# A minibinder interface with an immunity protein 35 domain

A leucine on one of the target's helices was the landmark of this site, with side chains from both a strand and a helix of the starting minibinder gathered around it. The target was an immunity protein 35 domain-containing protein from Pseudomonadota. All structures, and all effects of substitutions on binding, were computed rather than measured.

Target sequence: MPAITAADAFSLAQERLTQLARSANEQFEFLVDETREVEQGWVFFFNSVDFVRTRNPLYALAGNGPIFVSLEGKILSLPSTIPWEDSLRQYLLRRG

Starting binder: SEEELEEAEKVLKEIASLMAEKLGAKASLVLVDGHLWFKVKEVSNESKEEIAEKVMERLSNMENSAFSLEELKEIREEIKEVQ

Each round altered the parent sequence, meaning the best binder so far, and was compared with it.

## The second strand and its flanks

Leu36→Val + Glu49→Lys left predicted affinity unchanged. Either side chain at strand position 36 only grazed target Ala62 and Gly63. Helix position 49 rested on the landmark, target Leu58, with either charge, suggesting a contact through its aliphatic stem.

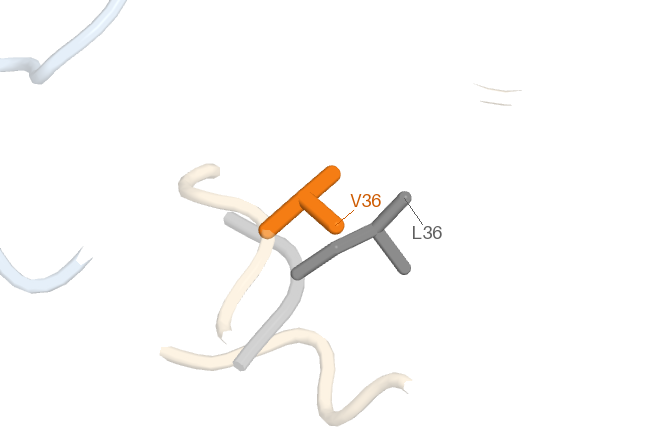
Leu36→Val, with the old side chain gray and the new orange; target residues, blue in other close-ups, were too distant to draw. Dashes in these pictures mark polar contacts in a single prediction; the description keeps to bonds found in a majority of the models.

Val43→Arg was predicted to be harmless but brought no gain. The arginine kept this strand position against target Leu58 and hydrogen-bonded to target Tyr59. Packing shifted elsewhere, including the loss of binder Trp37's contact with target Leu20, which may have offset the new bond.

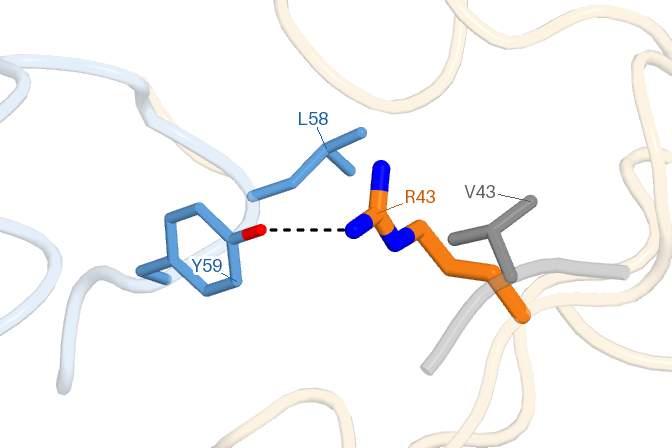
Val43→Arg beside target Leu58 and Tyr59.

## The target's Ser77–Trp84 segment and adjacent loop

With Asn64→Gly, predicted affinity rose sharply, and the variant became the parent sequence. In this binder loop, asparagine had lain against target Pro83 and Trp84, whereas glycine formed a main-chain hydrogen bond with Trp84. Lacking a side chain, glycine probably let the two backbones approach more closely.

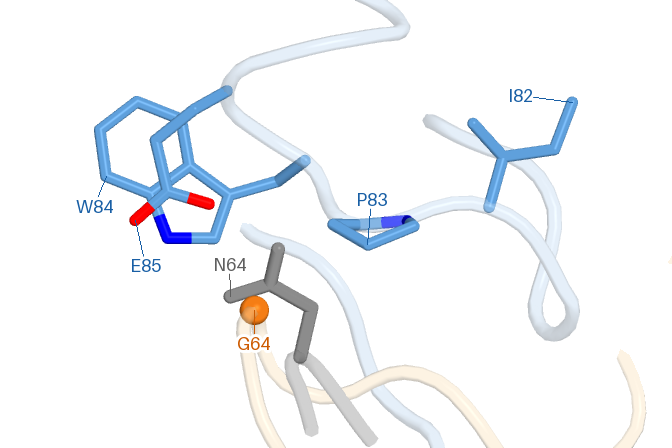
Asn64→Gly with target Ile82, Pro83, Trp84 and Glu85.

Leu36→Phe + Glu49→Gln made little difference to the modelled interaction. Binder positions 36 and 67 lost backbone hydrogen bonds to target Ser80 at no evident net cost. The new ring scarcely reached the target, and glutamine maintained the contact with target Leu58.

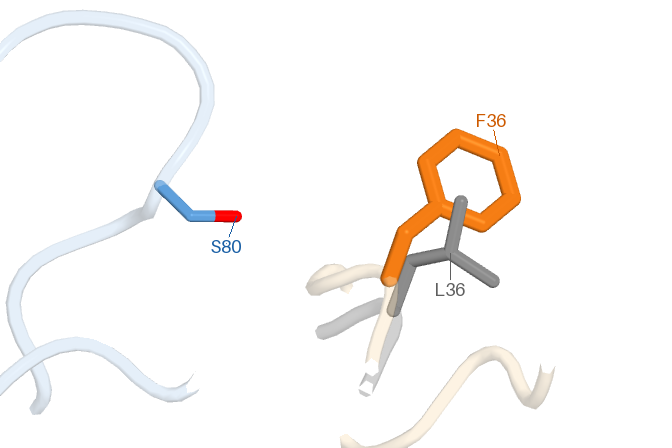
Leu36→Phe near target Ser80.

Predicted affinity held steady with His35→Tyr, on the second strand. Histidine had touched target Ser77 and hydrogen-bonded to the backbone of target Leu78. The larger ring lay against target Leu20, Ser77 and Pro79, apparently an even exchange of polar bonding for packing.

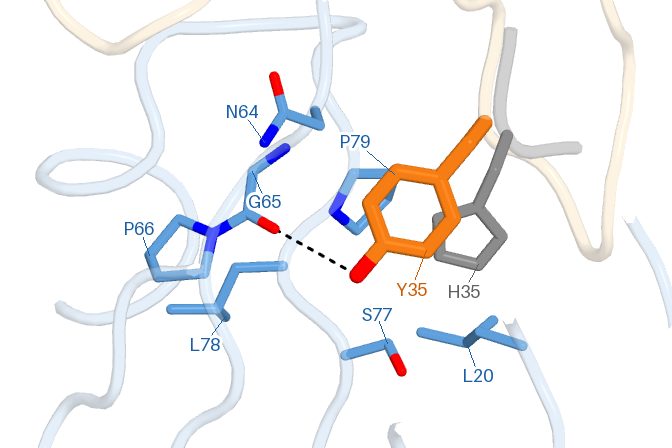
His35→Tyr among target residues including Leu20, Ser77, Leu78 and Pro79.

Lys41→Glu + Phe67→Tyr was predicted to be neutral. On the strand, a salt bridge to target Glu26 gave way to neighbouring negative charges. In the loop, tyrosine added hydrogen bonds to the backbone of target Ala62 and Gly63. These effects may have cancelled, but neither substitution was examined alone.

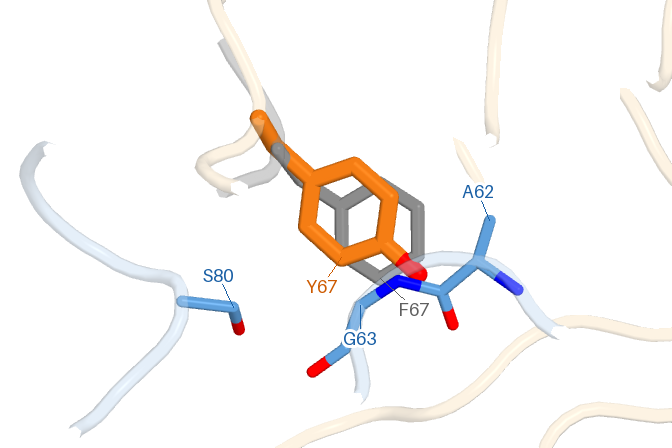
Phe67→Tyr with target Ala62, Gly63 and Ser80.

After Glu63→Asp, predicted affinity fell steeply. This loop glutamate had only brushed target Pro83, and aspartate made no lasting contact, so direct contacts explained little. However, the adjacent binder Gly64 lost its bond to target Trp84, suggesting that the shorter side chain changed the loop's conformation.

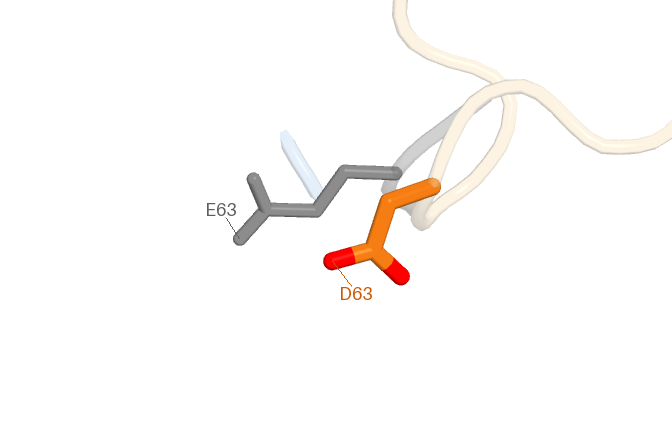
Glu63→Asp, with no target residue near enough to draw.

## The second strand against target Ala62 and Ser80

Phe38→Leu weakened the modelled interaction. The main-chain hydrogen bond to target Ala62 survived, but binder Ser60 lost its packing against that alanine, and binder His35 and Leu36 also lost contacts. The ring may have supported the surrounding binder structure.

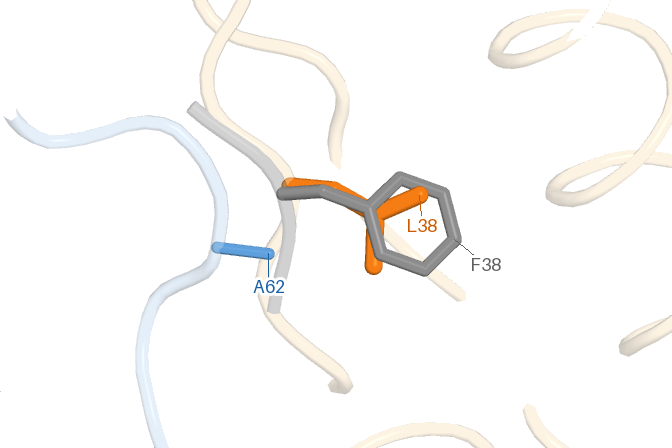
Phe38→Leu opposite target Ala62.

His35→Asn gave higher predicted affinity and was carried forward. In place of histidine's contacts with target Ser77 and Leu78, asparagine sat against target Pro79 and Ser80, hydrogen-bonding to both the backbone and side chain of the serine. A compact amide that can donate and accept hydrogen bonds seemed to suit this polar spot better than either ring, although binder Leu36 and Phe67 gave up their own bonds to that serine.

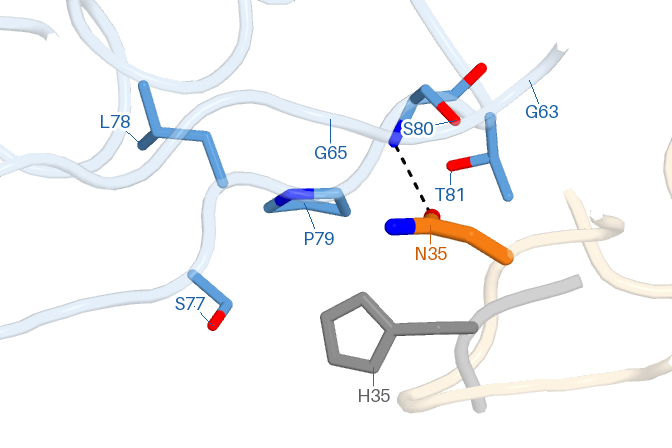
His35→Asn with target residues including Ser77, Leu78, Pro79 and Ser80.

Phe38→Arg was predicted to be very harmful. Where phenylalanine had paired with the backbone of target Ala62, the arginine variant could not be placed reliably on the target, leaving no contacts to interpret. A charge in a hydrophobic environment was one possible cause.

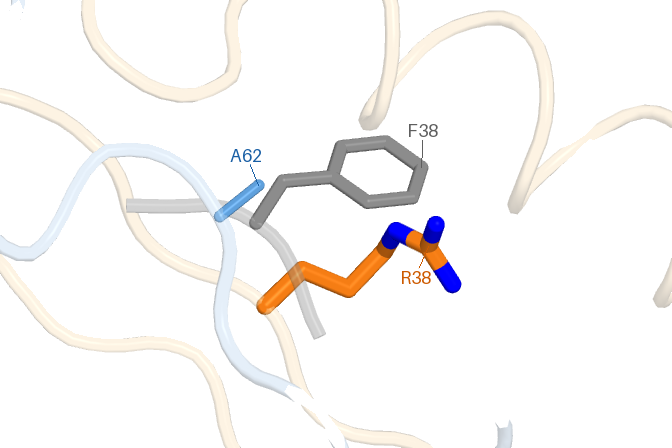
Phe38→Arg shown with target Ala62.

Phe38→Ile preserved predicted affinity, and the parent sequence was retained. Isoleucine kept the backbone bond to target Ala62 and also packed against it. Since leucine had fared poorly in an earlier parent, shape probably mattered alongside hydrophobicity; β-branched residues generally suit strands.

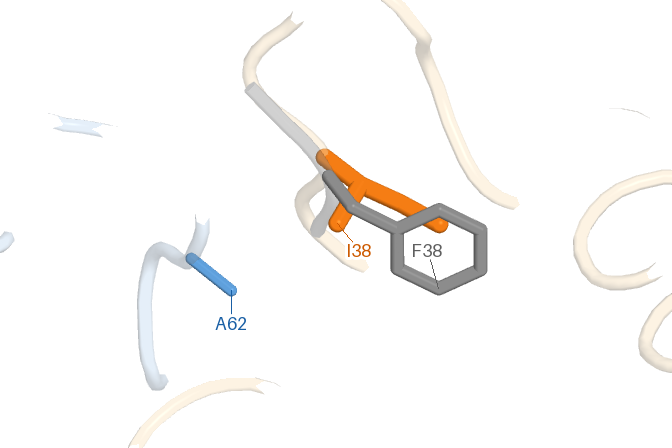
Phe38→Ile beside target Ala62.

## The binder's helices and first strand

Glu4→Leu + Val30→Lys strengthened the modelled interaction, and both entered the parent sequence. Neither original residue had held a stable target contact in the preceding parent. Leu4, on the first helix, just reached target Thr81, while Lys30, on the first strand, was long enough to hydrogen-bond to the backbone of target Ala24. Binder Asp33 also gained a salt bridge to target Arg16, packing against target Leu20 and a hydrogen bond to target Ser77. The gain could not be assigned to either substitution alone.

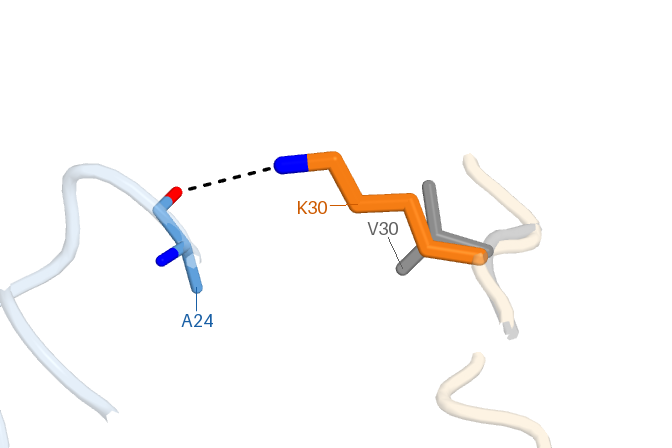
Val30→Lys next to target Ala24.

For Ser1→Asn + Ala52→Val, predicted affinity stayed level. The binder's first residue remained marginal to target Thr81. On the second helix, valine reached target Leu58 more fully than alanine had, but binder Val43 lost that contact, so the packing seemed merely redistributed.

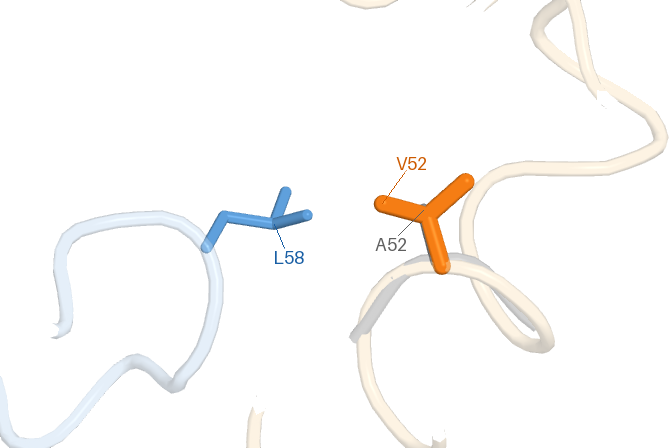
Ala52→Val alongside target Leu58.

## The middle of the second strand

Lys39→Asn was predicted to neither help nor harm. Position 39 still touched target Leu61 but lost its salt bridge to target Glu26. Binder Lys41 took up that pairing, which plausibly compensated.

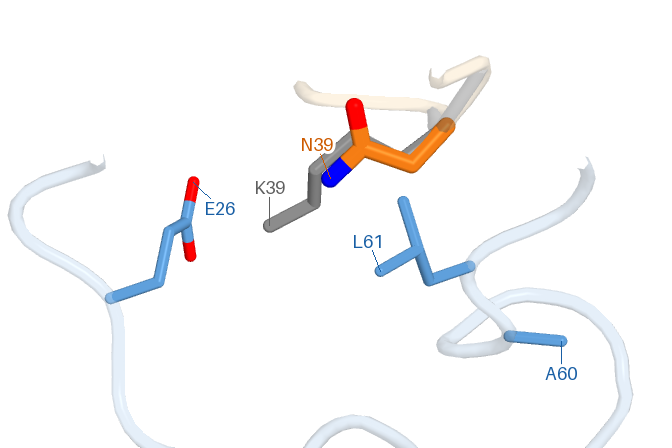
Lys39→Asn with target Glu26, Ala60 and Leu61.

Leu36→Pro left the modelled interaction about as strong as before. Like leucine, proline only skimmed target Ala62, Gly63 and Ser80, although binder Asn35 lost a hydrogen bond to the serine. Proline often disrupts strands, so its acceptance suggested an undemanding position.

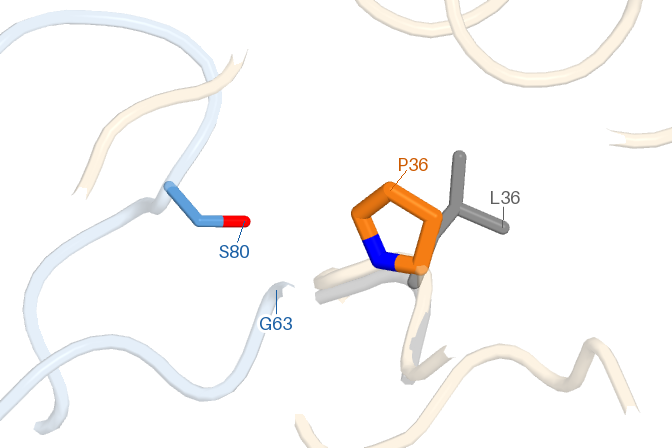
Leu36→Pro near target Gly63 and Ser80.

Predicted affinity was much lower with Phe38→Trp + Val43→Thr. Tryptophan kept the backbone bond to target Ala62 and added packing there, while threonine stayed on target Leu58. Elsewhere, binder Leu5 parted from target Thr81, and binder Asp33 from target Leu20. Given the sensitivity of position 38, the bulky indole was the likelier cause, though threonine could not be excluded.

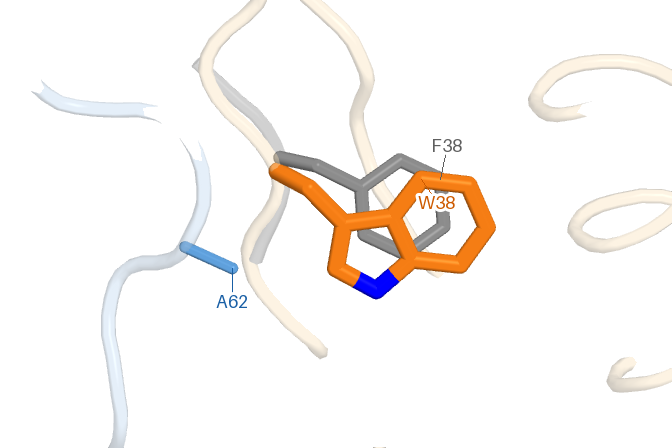
Phe38→Trp facing target Ala62.

Trp37→Phe + Ser60→Ala produced no clear change in predicted affinity. The smaller ring still lay among target Phe28, Phe46, Leu61 and Asn64, exchanging target Leu20 for Ala24 and Gly63. On the second helix, alanine touched target Ala62 as serine had. Either aromatic residue appeared able to cover this largely hydrophobic patch.

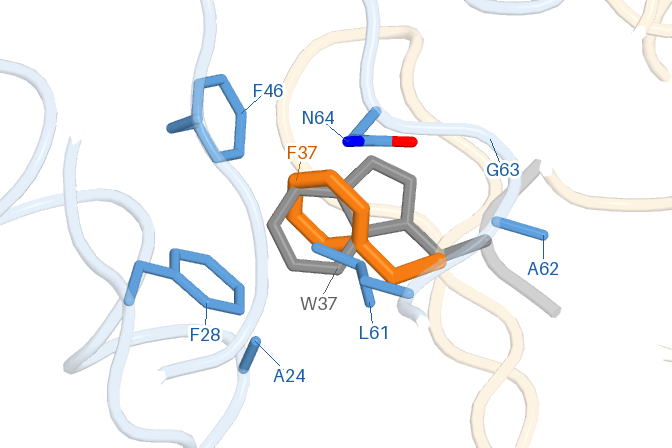
Trp37→Phe amid target residues including Ala24, Phe28, Phe46 and Leu61.

## The whole interface

The best design carried Glu4→Leu + Val30→Lys + His35→Asn + Asn64→Gly. Its predicted affinity was far higher than that of the starting binder, and its interface was modelled with confidence.

Final binder: SEELLEEAEKVLKEIASLMAEKLGAKASLKLVDGNLWFKVKEVSNESKEEIAEKVMERLSNMEGSAFSLEELKEIREEIKEVQ

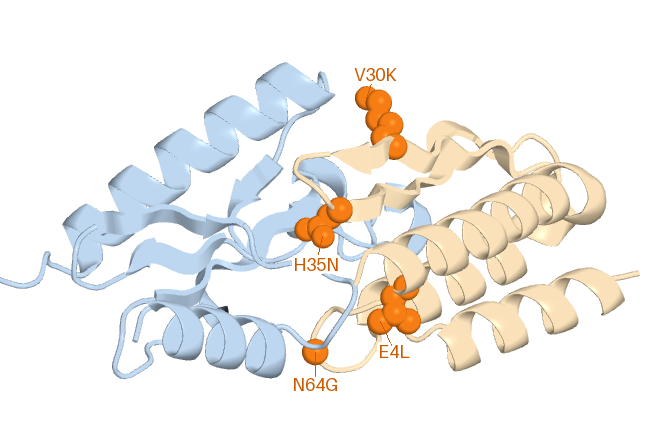
The final complex, with the target pale blue, the binder pale orange and side chains that differ from the start as orange spheres.

The predictions favored a binder strand paired with the backbone of target Ala62, with an aromatic residue at position 37 against target Phe28 and Phe46, and phenylalanine or isoleucine at 38. They preferred asparagine at binder position 35, bonding to target Ser80, and glycine at 64, meeting the backbone of target Trp84, with glutamate retained at 63. Binder Leu4 and Lys30 were favored as a pair.

Binder position 36 and the side chains around target Leu58 tolerated variety, and a lysine at either 39 or 41 could pair with target Glu26. The substitutions to avoid, according to the predictions, were aspartate at binder position 63, leucine and especially arginine at 38, and tryptophan at 38 combined with threonine at 43.